Designing a minibinder against glutaredoxin

The target is a glutaredoxin from Pseudomonadota.

Target sequence: MSRSVLDQSCIHPSAVSSVGGGYQETLNEVQQALAENSIVVVGMAQNPFCRKARQQLQKSGHSFCDLSYGSYFSQWHRRLAIKLWSGWPSLPMVFVNGVLIGGANELQALASSGELDTLLSDKK

Starting minibinder: SKEEQARNALYIMIEMAQDYVLAKKYLGSKETPEEMLEKLRKMLKKMAGNNKEVIELMRKMLENVPKEVDPEVKELVKKVIEEELEKLN

The predicted pose of the binder on its target:
Amino acid sequence: MSRSVLDQSCIHPSAVSSVGGGYQETLNEVQQALAENSIVVVGMAQNPFCRKARQQLQKSGHSFCDLSYGSYFSQWHRRLAIKLWSGWPSLPMVFVNGVLIGGANELQALASSGELDTLLSDKK
Amino acid sequence: SKEEQARNALYIMIEMAQDYVLAKKYLGSKETPEEMLEKLRKMLKKMAGNNKEVIELMRKMLENVPKEVDPEVKELVKKVIEEELEKLN
Repeated sequence: MSRSVLDQSCIHPSAVSSVGGGYQETLNEVQQALAENSIVVVGMAQNPFCRKARQQLQKSGHSFCDLSYGSYFSQWHRRLAIKLWSGWPSLPMVFVNGVLIGGANELQALASSGELDTLLSDKK
Repeated sequence: SKEEQARNALYIMIEMAQDYVLAKKYLGSKETPEEMLEKLRKMLKKMAGNNKEVIELMRKMLENVPKEVDPEVKELVKKVIEEELEKLN
């Protein structure tokens, strides 16, 4: 089941840069990171939940890509565009094998249950 | 520390209010101001509880946020902080 979005084929090319809040370059950067890394954290500076997610992954010893888009006083439109793209309403966004698992609380639950290690083992 | 707690709570509430303002402006969001205020009230409770000192620090910090913060964002957050301080008097 997919959430409702307007199909790309129904968007005139001249309007594309305005759709979804813009910032296509940033979205391309995130998508490239997802293709190249087993774990990606999309977050921001000075956010305690982003810090929690990063610390959990650092303690686990798993490699991860850390994408950080501004602080509370900068880059709001950029962070909103990422939220519109993913549909996740807050930061951090944690992706495992290209799949959004949620934020810091969801990561902690996945790690505590052992499912995080299982997902990373099954990527092959 | 109480200062770190106040900063974290304040900045998360600013992010929430900024998302609301932008969603109304650019996306036709149907969320009402009262629905957003209730979310902010719940977040304030979650992060600061009934700790008057933390909430007073938040009020002071809010006065010093950069001018780039949308006045509507500042007013939404201010309203929730002031309401909670009134309840704690």

Every structure and every effect on binding described here is a computed prediction, and none has been measured.

Round 1 makes p.Ile12Val+p.Glu15Lys+p.Lys46Thr, and predicted affinity drops sharply. In the starting design, the binder's first helix sets Ile12 against target Pro48, Phe49 and Tyr72, while Glu15 meets Tyr72 and forms salt bridges with Arg79 and Lys83. Binder Lys46, on the second helix, only grazes target Phe49. The variant cannot be placed reliably, but a lysine facing two positive charges is the obvious suspect. The starting sequence remains the working design.

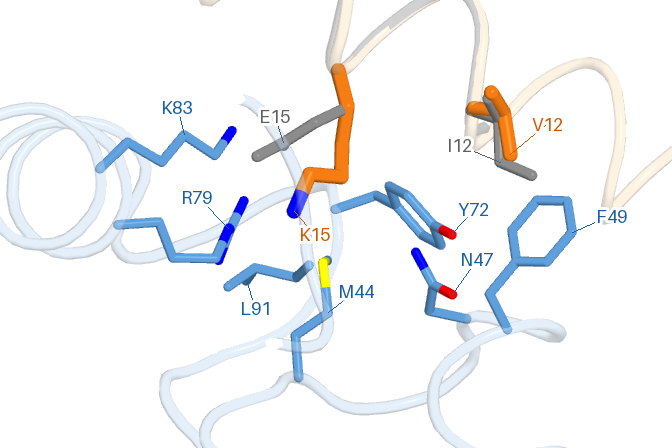
Changes p.Glu15Lys and p.Ile12Val overlaid on the earlier pose near target Phe49, Tyr72, Arg79 and Lys83, with old side chains gray, new ones orange and target residues blue. Here and below, any dashes link polar atoms that lie close in one sampled model; some don't hold up in repeat predictions, and the text doesn't count them.

Round 2 brings p.Asn8Gln+p.Asp19Lys+p.Val65Met, and the modelled hold on the target is much looser than the working design's. Binder Asn8 rests on target Pro48, Asp19 pairs with Lys83, and the loop residue Val65 leans on Phe73. No dependable pose emerges. Reversing the charge at 19 probably turns attraction into repulsion, though the other changes may contribute.

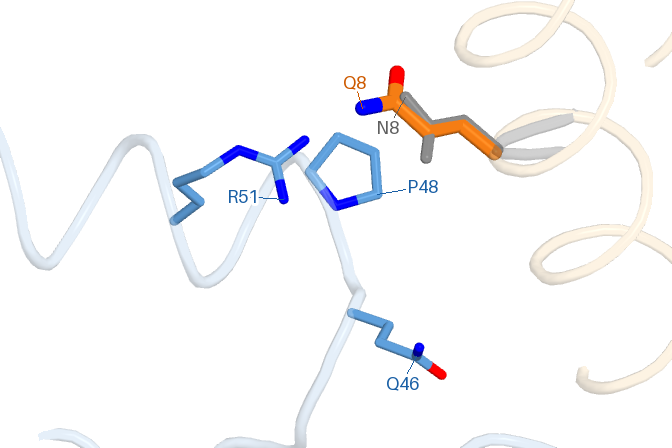
Change p.Asn8Gln overlaid on the earlier pose, beside target Gln46, Pro48 and Arg51.

Round 3 sets p.Ile12Phe+p.Glu15Asp+p.Val65Leu against the working design, and the predicted advantage stays with the working design. The variant's placement is uncertain. Aspartate keeps the charge at 15 but may fall short of target Arg79 and Lys83, and the larger side chains at 12 and 65 may fit poorly against the target's rings.

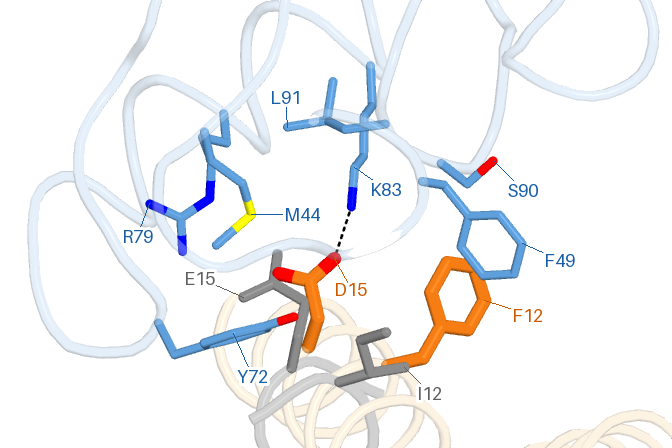
Changes p.Glu15Asp and p.Ile12Phe with target Phe49, Tyr72, Arg79 and Lys83.

In round 4, there is reason to expect that p.Leu27Met+p.Glu68Arg weakens binding. Binder Leu27 lies against target Leu84, and Glu68 in the loop just brushes Trp76. The variant has no trustworthy pose, and these peripheral contacts do little to explain the loss.

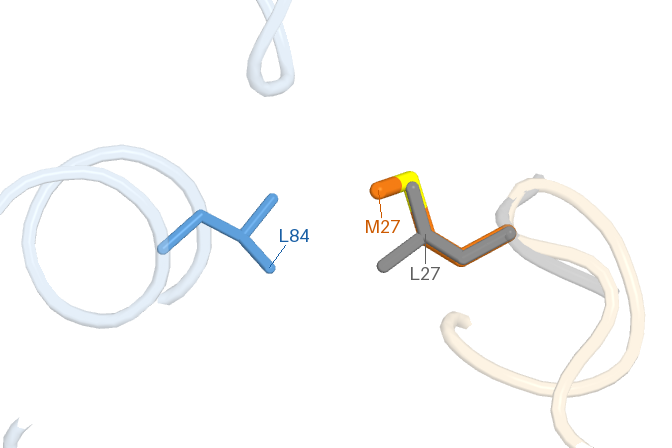
Change p.Leu27Met overlaid on the earlier pose, next to target Leu84.

When round 5 puts p.Asp19His+p.Val65Asp+p.Glu68Lys into the binder, computed affinity falls steeply. Again the complex is poorly defined. Histidine gives up the negative charge that pairs with target Lys83, and aspartate puts a charge where valine met the ring of target Phe73. Either could be costly, and the charge reversal at 68 cannot be separated from them.

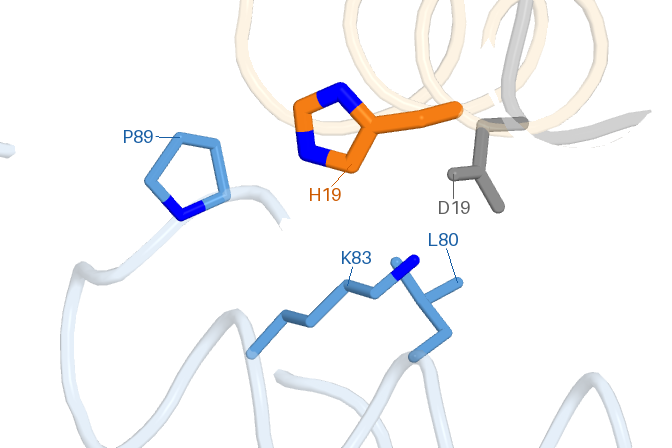
Change p.Asp19His with target Leu80, Lys83 and Pro89.

Under round 6's p.Asn8Thr+p.Lys46Phe, predicted affinity moves downward. The original binder residues touch target Pro48 and, faintly, Phe49. One might hope for a new phenylalanine to stack on Phe49, but there is no reliable pose to support that. A β-branched threonine may also sit less comfortably in the first helix.

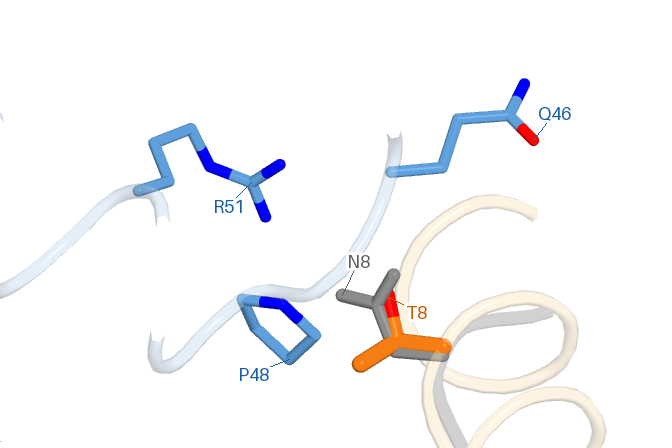
Change p.Asn8Thr overlaid on the earlier pose, near target Gln46, Pro48 and Arg51.

Round 7 introduces p.Leu22Glu+p.Leu37Ala, and the predicted grip is far firmer than the working design's. Binder Leu22 touched target Trp76, His77 and Leu80; the glutamate keeps Trp76 and Leu80. Position 37, in the second helix, has no steady target contact before or after. Elsewhere, binder Ile14 reaches target Phe73, Glu15 trades Tyr72 for Trp76, and Asp19 gains a hydrogen bond to Trp76. I would infer a subtle reseating of the first helix, perhaps helped by more negative charge near a basic surface, though neither change is tested alone. Both enter the working design.

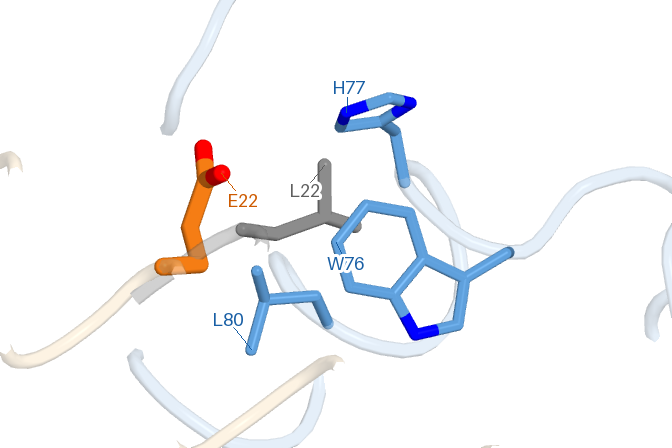
Change p.Leu22Glu with target Trp76, His77 and Leu80.

Round 8 compares p.Gln18Trp+p.Glu22Val with this new working design, which keeps a wide predicted advantage. Binder Gln18 and Glu22 both lie against target Trp76, and the variant has no credible placement. Tryptophan may be too bulky there, and valine loses both reach and charge. Making this patch greasier does not appear to help.

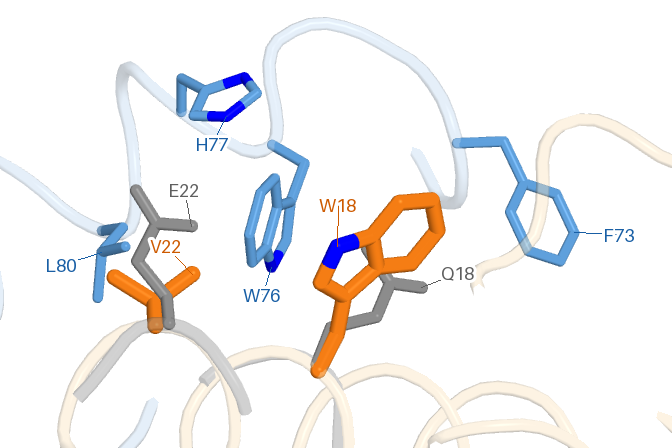
Changes p.Glu22Val and p.Gln18Trp overlaid on the earlier pose, with target Phe73, Trp76, His77 and Leu80.

In round 9, p.Glu15Asp+p.Glu22Lys is expected to make binding much weaker. The pose is unresolved, so the chemistry is inference: the shorter acid at 15 may strain the salt bridges to target Arg79 and Lys83, while lysine at 22, by target Trp76 and Leu80, brings positive charge toward an already basic helix.

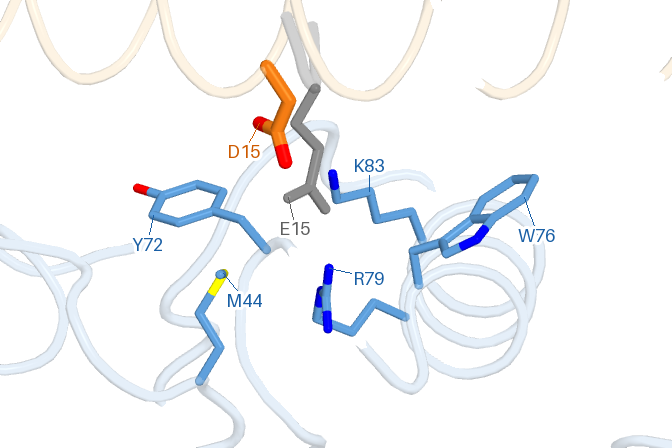
Change p.Glu15Asp with target Tyr72, Trp76, Arg79 and Lys83.

With p.Gln5Lys+p.Gln18Arg+p.Val65Ile in round 10, predicted affinity rises substantially. Binder Arg18 keeps the glutamine's contact with target Trp76 and adds a hydrogen bond to the backbone of Tyr72, despite lying near the like charge of Arg79. Ile65 stays on target Phe73, and position 5 makes no lasting contact in either form. Binder Glu15 returns from Trp76 to Tyr72, while Asp19 loses its hydrogen bond to Trp76 and Met43 leaves target Phe49. The new backbone bond and a fuller side chain at 65 are plausible contributors, but the credit is shared. All three changes are carried forward.

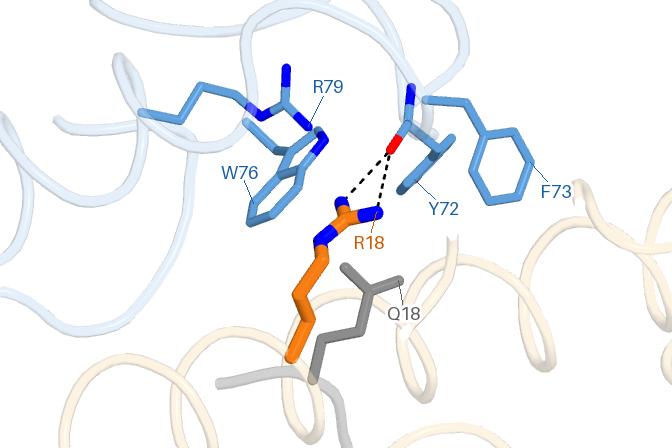
Change p.Gln18Arg with target Tyr72, Phe73, Trp76 and Arg79.

Round 11 tries p.Ile12Ser+p.Arg18Gly, and computed affinity moves a long way down. Binder Ser12 hydrogen bonds to the backbone of target Tyr72 but gives up the isoleucine's nonpolar contacts, and Gly18 has no steady contact at all. The binder shifts, with Asn8 leaving target Pro48 and Asp19 losing Leu80 and its salt bridge to Lys83. Stripping these side chains seems to unseat the helix, which glycine may also destabilize.

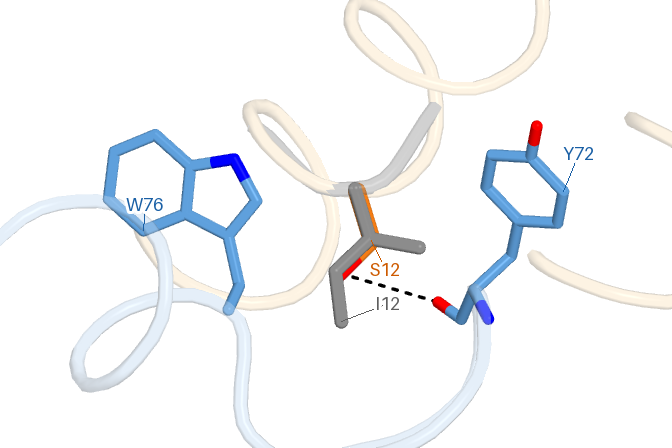
Change p.Ile12Ser near target Tyr72 and Trp76, with the old binder overlaid on the new pose.

Round 12 makes p.Lys2Glu+p.Met36Gln+p.Pro66Asn, and the modelled hold is firmer than the working design's. Positions 2 and 36 have no steady target contact either way. Binder Pro66 touched target Phe73 and Asn66 does not; Lys67 now meets that ring, and Val69 slips away from it. Removing the proline may let the loop resettle, but the contacts do not clearly account for the gain. The working design takes all three changes.

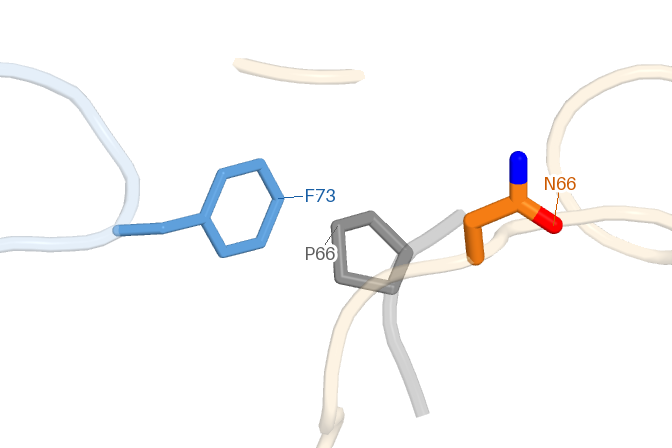
Change p.Pro66Asn beside target Phe73.

Round 13 puts p.Ile12Gln+p.Val69Ile against the working design, and the prediction is roughly a tie. Binder Gln12 keeps the contact with target Phe49 and exchanges nonpolar contacts with Pro48 and Tyr72 for hydrogen bonds to Asn47 and Tyr72. In the loop, Ile69 settles on target Phe73, which valine only skimmed. So position 12 can apparently accept a polar residue that finds partners, although Ile69 could be masking a cost. Neither change is kept.

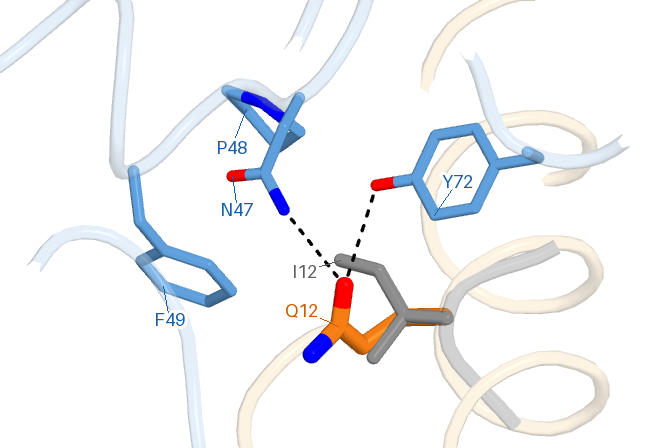
Change p.Ile12Gln with target Asn47, Pro48, Phe49 and Tyr72.

In round 14, there is reason to expect much weaker binding from p.Glu15Asn+p.Tyr26Trp. Binder Asn15 still touches target Tyr72 and hydrogen bonds to its backbone and to Arg79, but the salt bridges to Arg79 and Lys83 are gone. Trp26 picks up target Gly20, where tyrosine had no steady partner. Neutral hydrogen bonds look like a poor substitute for the charge pairs, though the tryptophan may share the blame.

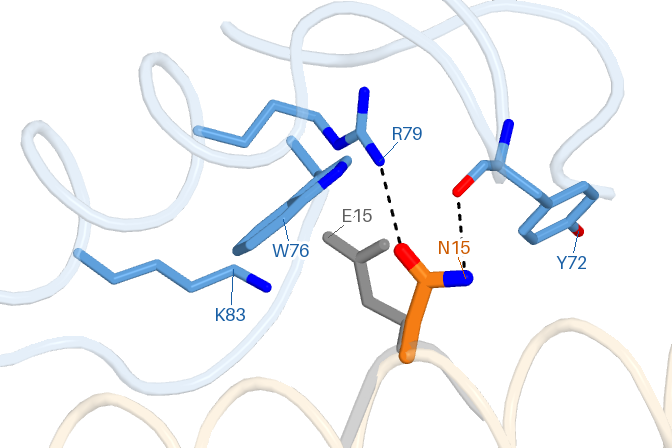
Change p.Glu15Asn with target Tyr72, Trp76, Arg79 and Lys83.

When round 15 introduces p.Ile12Asp+p.Glu15Gln+p.Glu68Ile, predicted affinity falls heavily. The binder adopts a different pose, in which Asp12 leaves target Pro48 and Phe49 to lie among Tyr72, Phe73 and Trp76, bonding to the Phe73 backbone and pairing with Arg79. Binder Gln15 merely grazes Tyr72, and position 68 loses its faint touch on Phe73. Moving the acid one helical turn seems to draw the binder out of register.

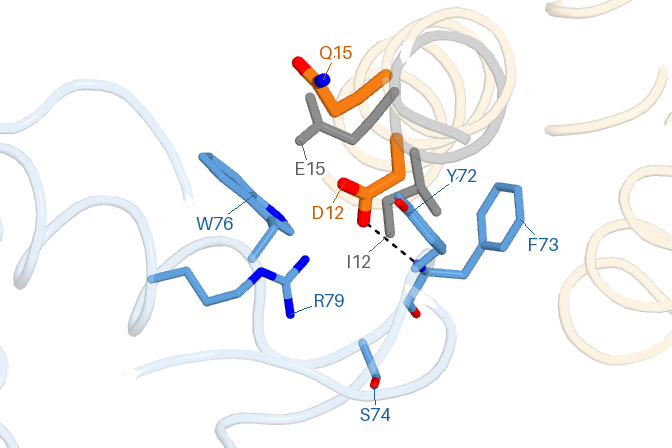
Changes p.Ile12Asp and p.Glu15Gln near target Tyr72, Phe73, Trp76 and Arg79, with the old binder overlaid on the new pose.

Under round 16's p.Ile14Met+p.Tyr26Leu+p.Met47Tyr, modelled affinity drops markedly. Binder Met14 loses the isoleucine's contact with target Phe73, and Leu26 only brushes target Ser18 and Leu80. Tyr47 meets target Phe49 as methionine did, but the pose shifts, separating binder Lys46 from Phe49 and Ile12 from Tyr72. The stiffer ring at 47 may be pushing the binder aside just as it loses support at 14.

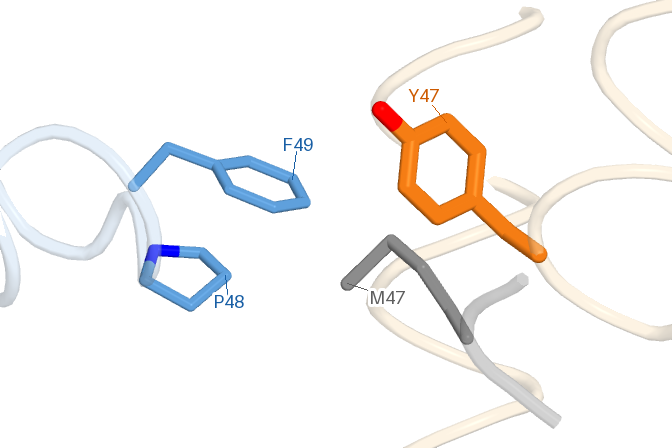
Change p.Met47Tyr with target Pro48 and Phe49.

Round 17 brings p.Asn8Leu+p.Ile12Tyr+p.Ile14Ala, and the predicted hold is far looser than the working design's. The variant cannot be positioned with any certainty. Tyrosine may crowd the space between target Pro48, Phe49 and Tyr72, alanine is probably too short to reach Phe73, and the effect of leucine beside Pro48 is unknown.

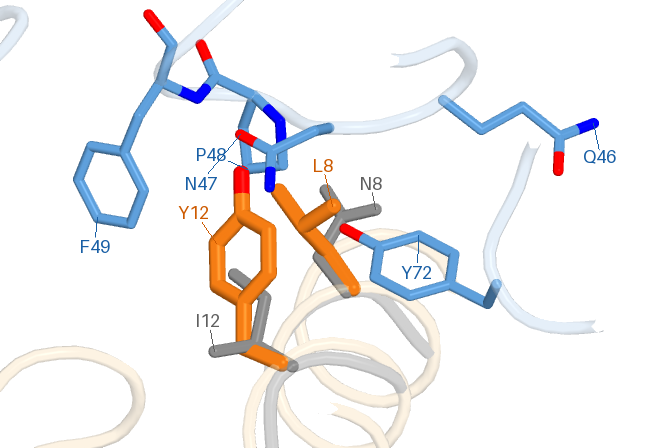
Changes p.Ile12Tyr and p.Asn8Leu overlaid on the earlier pose, with target Asn47, Pro48, Phe49 and Tyr72.

Round 18 weighs p.Glu15Ala+p.Lys67Arg+p.Glu68Tyr against the working design, which is predicted to bind much better. No reliable pose results. Alanine cannot pair with target Arg79 or Lys83, the likeliest cause, although both loop changes also alter side chains next to target Phe73.

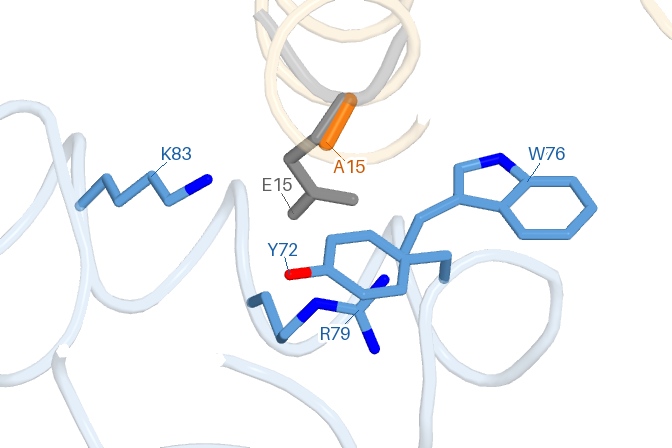
Change p.Glu15Ala overlaid on the earlier pose, with target Tyr72, Trp76, Arg79 and Lys83.

The best design overall is the one from round 12, carrying p.Lys2Glu+p.Gln5Lys+p.Gln18Arg+p.Leu22Glu+p.Met36Gln+p.Leu37Ala+p.Val65Ile+p.Pro66Asn. It is predicted to bind far better than the start, with a confidently modelled interface.

Final sequence: SEEEKARNALYIMIEMARDYVEAKKYLGSKETPEEQAEKLRKMLKKMAGNNKEVIELMRKMLENINKEVDPEVKELVKKVIEEELEKLN

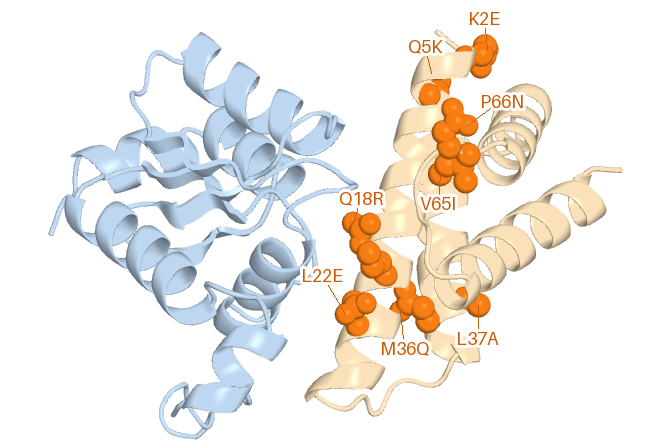
The whole final complex, with the target pale blue, the binder pale orange and side chains that differ from the start as orange spheres.

The predictions favor a binder whose first helix presents acids to the target's basic patch and moderately sized nonpolar side chains to its rings. Binder Glu15 pairs with target Arg79 and Lys83, and Asp19 with Lys83 while touching Leu80. Every variant that replaced either fared worse, even with aspartate at 15, though always alongside other changes. Arginine at binder position 18 suits the job of lying along target Trp76 and reaching the Tyr72 backbone. Glutamate at 22 arrived with a large predicted gain, but is not among the final interface's main contacts.

On the nonpolar side, binder Ile12 fits target Pro48, Phe49 and Tyr72, with glutamine a possible alternative, and binder Asn8 covers Pro48. Binder Tyr11 meets target Tyr72 and Phe73, while Ile14, Ile65 and Lys67 gather around Phe73, and Lys46 and Met47 cover Phe49. The predictions argue against neutralizing or reversing the charges at binder positions 15 and 19, moving an acid to 12, trimming 12, 14 or 18 to very small residues, and adding aromatic bulk at 12, 18, 46 or 47. Because the changes came in groups, these are tendencies of the combinations tried, and the case for keeping Glu15 is the best supported.